# Designing a minibinder for ribosomal protein uS17

The target is small ribosomal subunit protein uS17 from the Parcubacteria group.

Target sequence: MTKEKEKKDNNQVESGQTRLRLLQGKVVGGKMSKTVVVLVNRFKQHPKYKKRYLISKKYKAHNESGQYEVGDRVIIKECRPMSRDKKWIVVEKR

Starting binder: PSEEEIEEKEEELKEEIISLFEFLLELLEESNSYDEMEDLLENLRFEIMYDFEEYEELKEFIKELKKELDKEFEYMYELVDKIYEKKQNQ

Every structure and every change in binding described here comes from computation, not from measurement.

## The two helices and their partners

What does Leu44Phe, in the binder's second helix, do to the starting design?

Prediction: The modelled interface deteriorates. Leu44 rests against the target's Phe43, and with phenylalanine in its place the binder cannot be positioned reliably. Two aromatic rings can pair well, but this spot may lack room for a second one. The starting design remains the current lead.

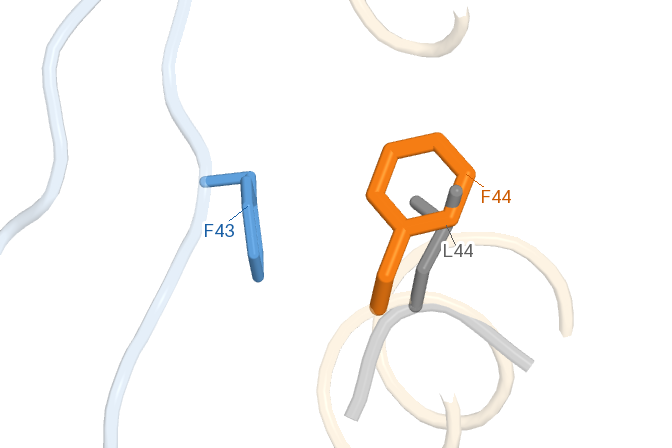
Leu44Phe beside the target's Phe43, with the old side chain in gray, the new one in orange and target residues in blue, as in all close-ups. In every panel, a dashed line is a polar contact in that particular model; the text goes by what most predictions agree on, which may be fewer bonds.

How does the binder fare with Glu16Met in the first helix and Tyr50Glu in the second?

Prediction: The pair brings a predicted gain and becomes the current lead. Glu16 only grazed the target's Arg52, whereas Met16 hydrogen-bonds to it through its own backbone. Tyr50 lay against the target's Arg19 and Leu22, with hydrogen bonds to Arg19 and the backbone of Leu20 and Leu22. Glu50 gives up the Leu20 bond, keeps the Leu22 contacts and forms a salt bridge with Arg19, while the binder's Glu53 goes from bridging that arginine to simply touching it. An acid plausibly suits this basic patch, but neither substitution can be credited alone.

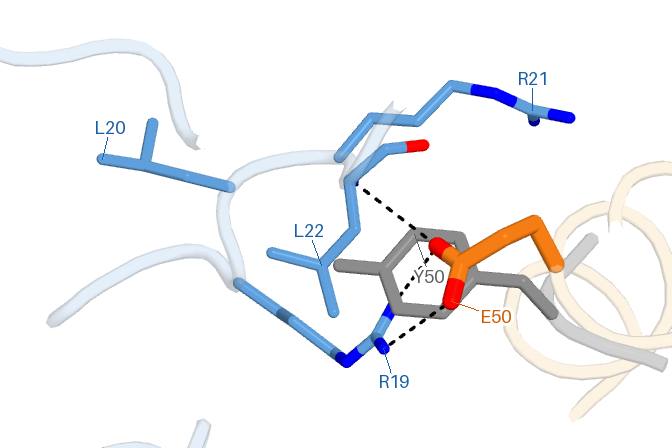
Tyr50Glu with the target's Arg19, Leu20, Arg21 and Leu22.

What follows from combining Phe23Met in the first helix with Asp39Asn in the second?

Prediction: This design is far less likely to bind, by the model, and is set aside. In the current lead, Phe23 nestles among the target's Phe43, Arg52, Tyr53 and Leu54, and Asp39 forms salt bridges with the target's Lys26 and Arg73. The variant has no dependable binding geometry. Losing the broad ring, the negative charge or both could be responsible.

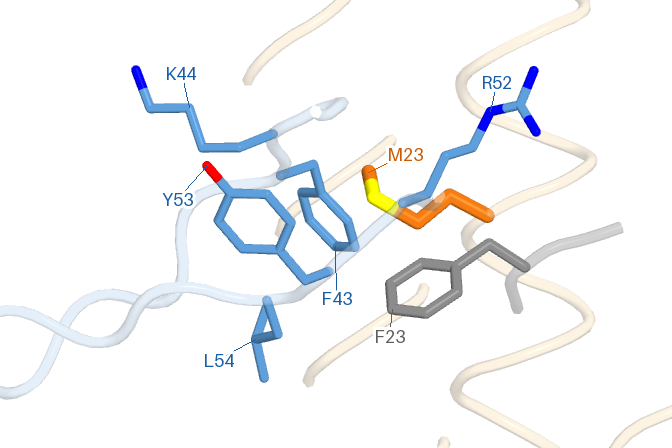
Phe23Met with the target's Phe43, Lys44, Arg52, Tyr53 and Leu54.

What is the effect of Leu44Ile, an exchange between isomers?

Prediction: The predicted loss is large, so Leu44 stays. The leucine meets the target's Phe43, but no trustworthy complex emerges with isoleucine. Isoleucine is just as hydrophobic, yet branches closer to the backbone and is less comfortable in a helix. Together with the phenylalanine result, this suggests that shape matters here.

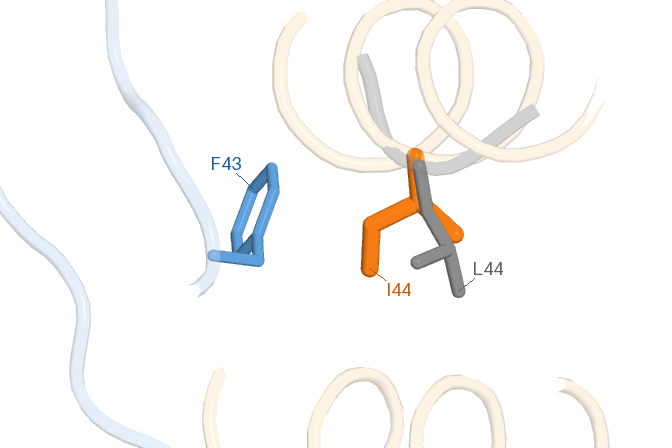
Leu44Ile next to the target's Phe43.

How does Met16Phe, in the first helix, compare with the current lead?

Prediction: It is far inferior by the score and is dropped. Met16 hydrogen-bonds to the target's Arg52 through its backbone, while the Phe16 design has no clear placement. Phenylalanine offers the same backbone, so that bond does not explain the result. A rigid ring may fit worse than the flexible chains of methionine and glutamate.

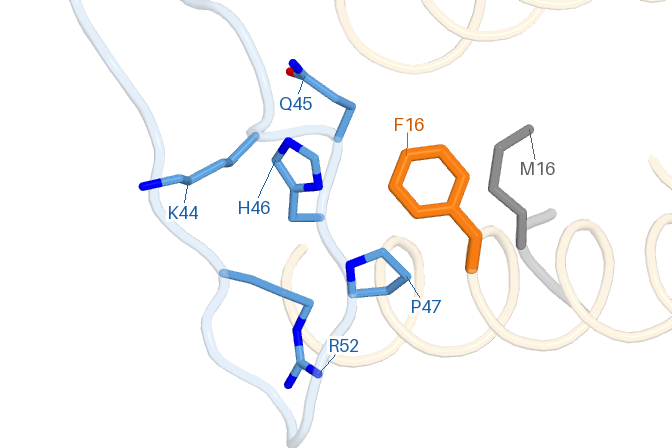
Met16Phe with the target's Lys44, Gln45, His46, Pro47 and Arg52.

What happens when the second helix takes both Leu40Met and Glu50Lys?

Prediction: The modelled interface deteriorates sharply, and neither substitution is kept. Leu40 only brushes the target's Phe43 and Leu54, while Glu50 pairs with the target's Arg19 and contacts Leu22. The variant's position on the target is uncertain. Lysine would set a positive charge beside an arginine, a likely source of trouble, though Met40 may contribute.

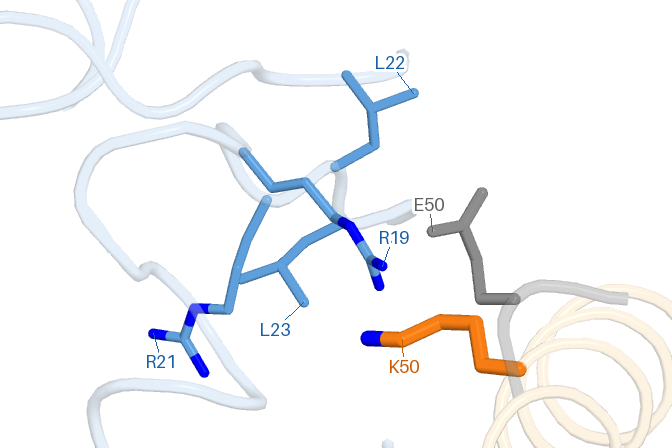
Glu50Lys with the target's Arg19, Arg21, Leu22 and Leu23.

What comes of pairing Ser19Gln, in the first helix, with Leu44Ile?

Prediction: A large predicted loss leaves the current lead unchanged. Ser19 hydrogen-bonds to the target's Arg52, and Leu44 leans on the target's Phe43. With both replaced, the model finds no convincing arrangement. Leu44Ile was already very costly alone, so this design says little about glutamine at position 19.

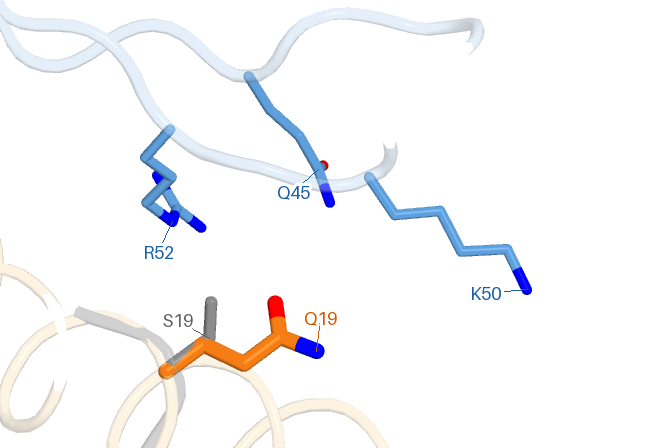
Ser19Gln with the target's Gln45, Lys50 and Arg52.

## The second helix, from position 46 to 54

How do Glu47Lys and Glu54Asn affect the binder?

Prediction: Binding becomes much less likely, by the model, and both are discarded. Glu47 lies against the target's Arg42 and Phe43, forming a salt bridge with the former and a hydrogen bond to the backbone of the latter. Its own backbone bonds to the target's Arg21. The binder's Glu54 has no lasting contact at this stage. The variant cannot be placed with confidence, perhaps because Lys47 repels the nearby arginines, but the two substitutions are not separated.

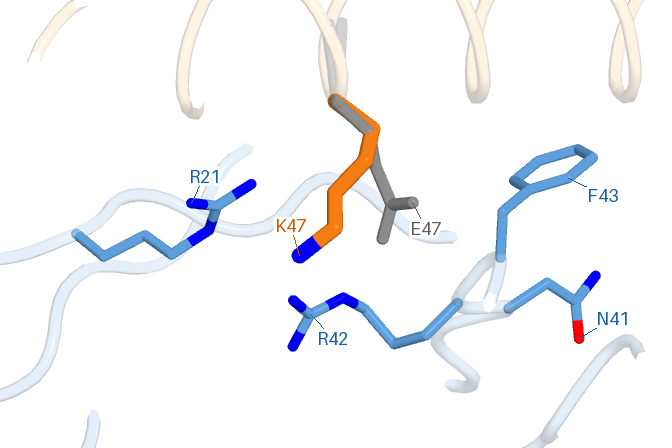
Glu47Lys with the target's Arg21, Asn41, Arg42 and Phe43, the variant overlaid on the earlier design's pose.

What does Asp51Glu, which lengthens an acid by one carbon, do?

Prediction: The result is a large predicted loss, and Asp51 is retained. The aspartate forms a salt bridge with the target's Arg21, whereas the glutamate design settles into no reliable complex. Since the charge is unchanged, the reach of the side chain may be what counts.

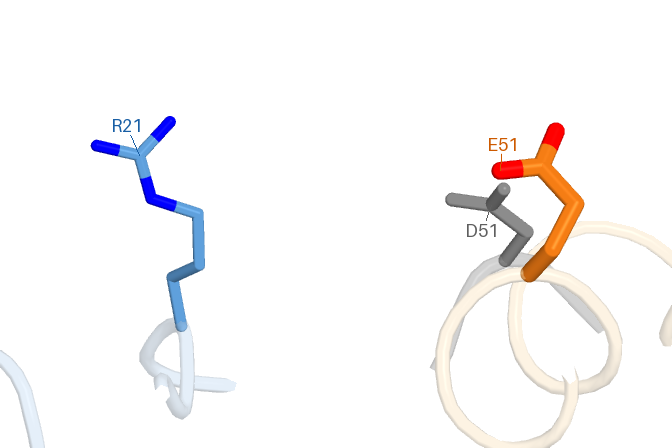
Asp51Glu beside the target's Arg21.

Where do Phe46Ala and Glu50Ala together leave the design?

Prediction: They leave it far inferior by the score, and the current lead stands. Phe46 covers the target's Leu22, Leu23, Gln24 and Ile75, and Glu50 adjoins it at Leu22 while bridging to Arg19. Alanines can supply neither the broad nonpolar surface nor the charge, and no well-defined complex is found. How the cost divides between them is unknown.

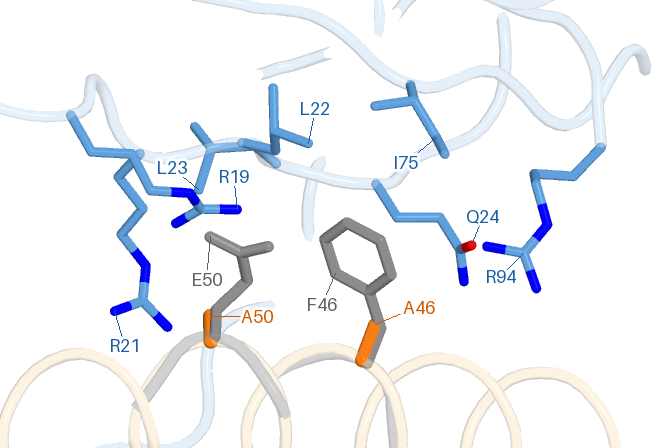
Phe46Ala and Glu50Ala with the target's Arg19, Arg21, Leu22, Leu23, Gln24, Ile75 and Arg94, the variant superimposed on the earlier design's pose.

What happens with Glu47Gln, which turns an acid into an amide?

Prediction: The modelled interface improves, making this design the current lead. Gln47 still lies against the target's Arg42 and Phe43 and bonds to the Phe43 backbone, although the Arg42 salt bridge and the Arg21 bond disappear. In the first helix, Ser19 gains hydrogen bonds to the target's Gln45 and, through its backbone, Arg52. The binder's Leu24 reaches the target's Phe43, while its Leu20 leaves Arg52. A neutral amide may be easier to bury here than a charge, allowing the helices to seat differently.

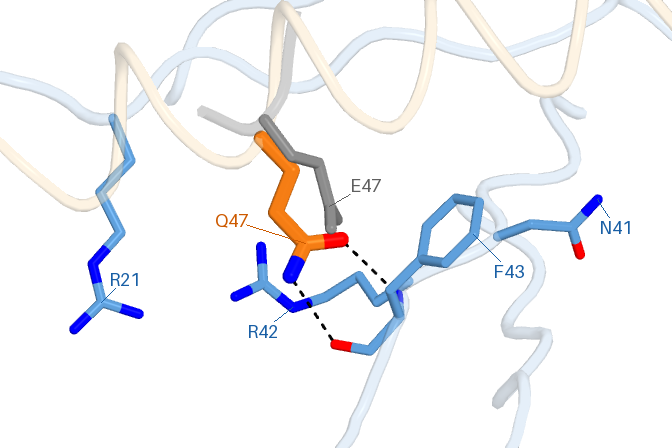
Glu47Gln with the target's Arg21, Asn41, Arg42 and Phe43.

How does the same position respond to Gln47Tyr?

Prediction: This design is much less likely to bind, by the model, so Gln47 stays. Tyrosine still touches the target's Phe43 but loses the backbone hydrogen bond and the Arg42 contact. The binder's Leu20 and Leu24 come off Phe43, and its Ser19 lets go of the target's Gln45. New contacts from the binder's Met16, Asn43 and Glu53 apparently do not compensate. The bulky ring probably disturbs a fit that suits a slimmer polar side chain.

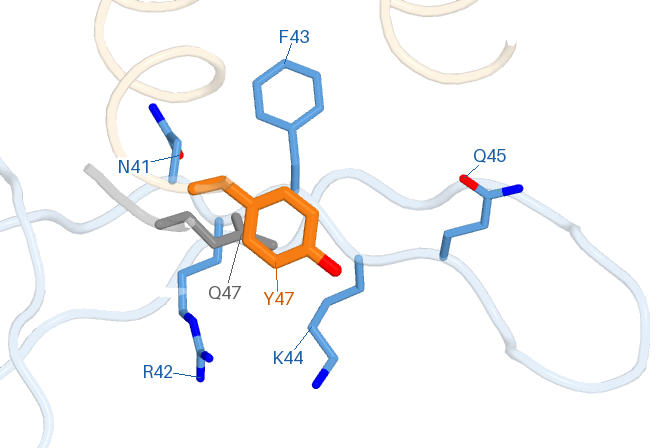
Gln47Tyr with the target's Asn41, Arg42, Phe43, Lys44 and Gln45.

## Around the target's Gln24 and Arg52

What is the effect of Glu42Ser, in the second helix?

Prediction: There is a predicted gain, and Ser42 joins the current lead. Glu42 bonded to the target's Gln24 through its backbone only. Serine keeps that bond and adds one from its side chain. A short hydroxyl seems better placed to meet this glutamine than a long acid.

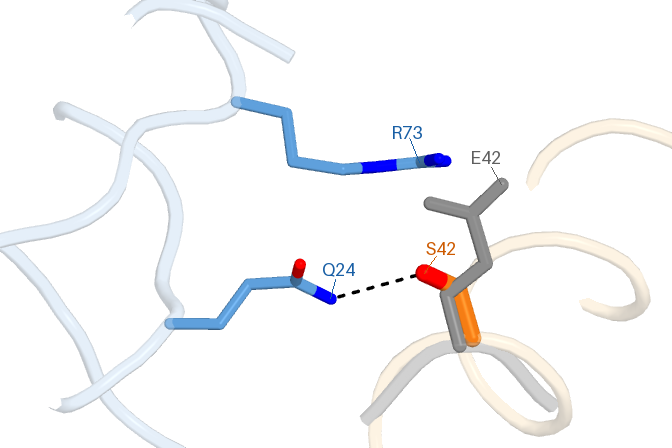
Glu42Ser with the target's Gln24 and Arg73.

What do Ser19Thr and Glu50Gln do in combination?

Prediction: The design is far inferior by the score and is not carried forward. Thr19 still touches the target's Gln45 and Arg52, but without serine's hydrogen bonds. Gln50 stays against the target's Leu22 but cannot form the salt bridge to Arg19, and the binder's Glu53 also leaves that arginine. Polar contacts vanish from both helices, so either substitution could account for the loss.

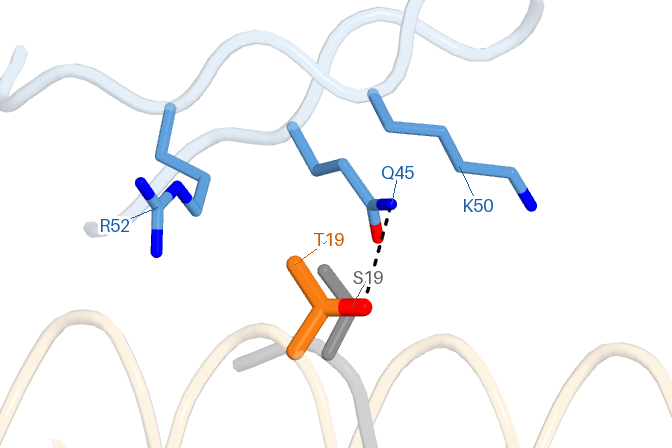
Ser19Thr with the target's Gln45, Lys50 and Arg52.

How does Asn43Tyr, in the second helix, fare?

Prediction: The modelled interface deteriorates greatly, and the binder keeps Asn43. The asparagine hydrogen-bonds to the target's Gln24. Tyrosine instead spreads over the target's Gln24, Gly25 and Asn41 without that bond, and the binder's Ser42 comes against the target's Arg73. Extra surface contact seems a poor trade for a hydrogen bond on this polar patch.

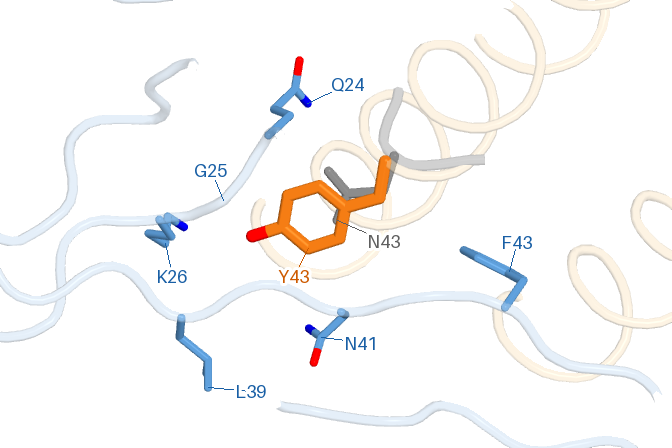
Asn43Tyr with the target's Gln24, Gly25, Lys26, Leu39, Asn41 and Phe43.

What follows from Phe23Asp, in the first helix?

Prediction: A predicted loss keeps Phe23 in the current lead. Of the ring's partners on the target, Phe43, Arg52, Tyr53 and Leu54, aspartate retains only Tyr53. The binder's Ser19 also loses its bonds to the target's Gln45 and Arg52. The binder's Glu26 and Leu27 pick up Tyr53, and its Asp51 bonds to Gln45, which may soften the cost. A small charged group seems ill suited to this largely nonpolar surface.

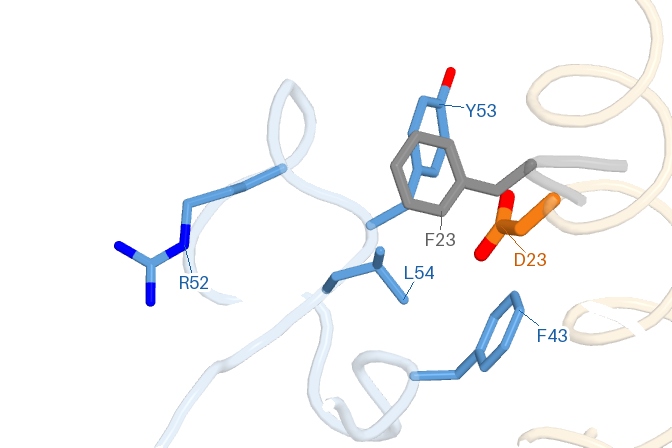
Phe23Asp with the target's Phe43, Arg52, Tyr53 and Leu54.

## Facing the target's Phe43, Arg42 and Arg19

What happens when Leu44Lys and Asp51Arg are made together?

Prediction: The binder is far less likely to bind, by the model, and both are dropped. In the current lead, Leu44 contacts the target's Phe43, and Asp51 now pairs with the target's Arg42. The variant yields no credible placement. Lysine puts a charge at a hydrophobic contact and arginine would face another arginine, so either or both may be at fault.

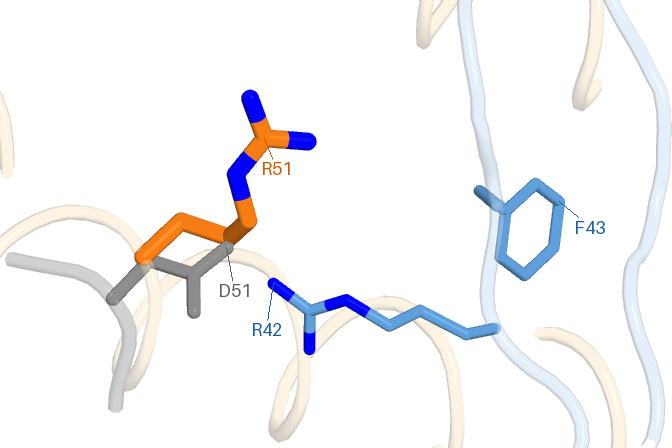
Asp51Arg with the target's Arg42 and Phe43, the variant laid over the earlier design's pose.

What does Glu50Asp, which shortens an acid by one carbon, do?

Prediction: It causes a large predicted loss, so Glu50 stays. Glutamate bridges to the target's Arg19 while lying against Leu22. Aspartate forms salt bridges with both Arg19 and Arg21 of the target and adds a backbone hydrogen bond to Arg19, but leaves Leu22. The longer side chain's contact with that leucine may outweigh the added charge pairing, although the contacts do not fully explain so large a drop.

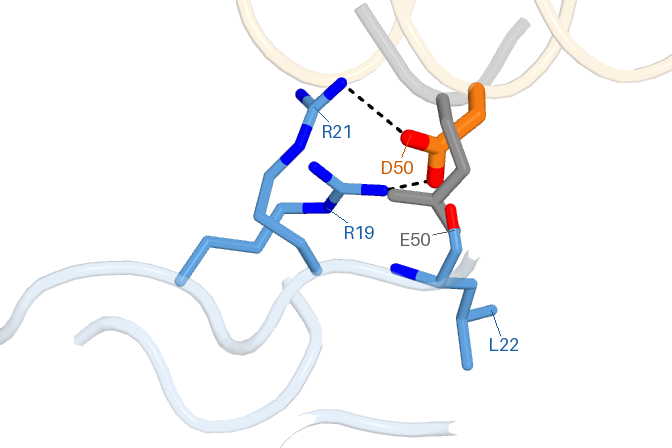
Glu50Asp with the target's Arg19, Arg21 and Leu22.

## The whole interface

The best design carries Glu16Met, Glu42Ser, Glu47Gln and Tyr50Glu. It is far superior to the starting binder by the score, and its interface is modelled with confidence.

Final binder: PSEEEIEEKEEELKEMIISLFEFLLELLEESNSYDEMEDLLSNLRFQIMEDFEEYEELKEFIKELKKELDKEFEYMYELVDKIYEKKQNQ

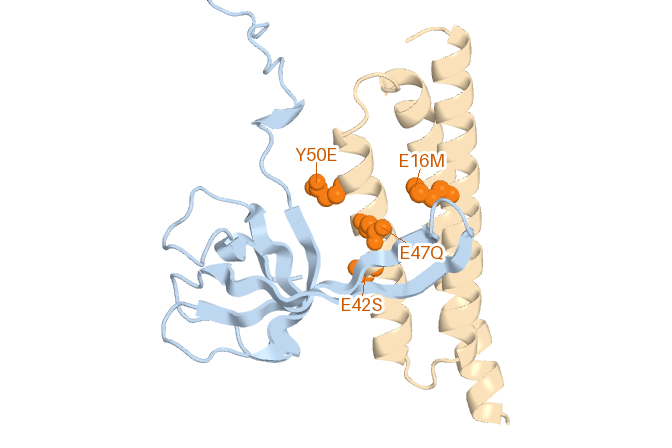
The final complex, with the target in pale blue, the binder in pale orange and the side chains that differ from the start as orange spheres.

The predictions favor a hydrophobic center built around the target's Phe43, which the binder's Leu20, Phe23, Leu24, Leu27 and Leu44 all contact. Position 44 does best with leucine, even against isoleucine, and position 23 with its aromatic ring. The binder's Phe46 covers a second patch at the target's Leu22 and Ile75, though it was never changed alone.

Around this center, the predictions favor modestly sized, neutral hydrogen-bonding side chains. The binder's Ser42 and Asn43 meet the target's Gln24, its Gln47 meets the Phe43 backbone, and its Ser19 meets Gln45 and Arg52.

Acids answer the target's basic residues. The binder's Glu22 and Glu26 pair with Arg52, Asp39 with Lys26 and Arg73, Asp51 with Arg42, and Glu50 and Glu54 with Arg19. Length appears to matter as well as charge, with glutamate preferred at 50 and aspartate at 51.

The predictions argue against aromatic rings at binder positions 16, 43, 44 and 47. Every design that added a positive charge also fared much worse, though each carried a second substitution. Finally, they do not reward salt bridges for their own sake: Gln47 gives one up for a predicted gain, while Asp50 adds one and brings a predicted loss.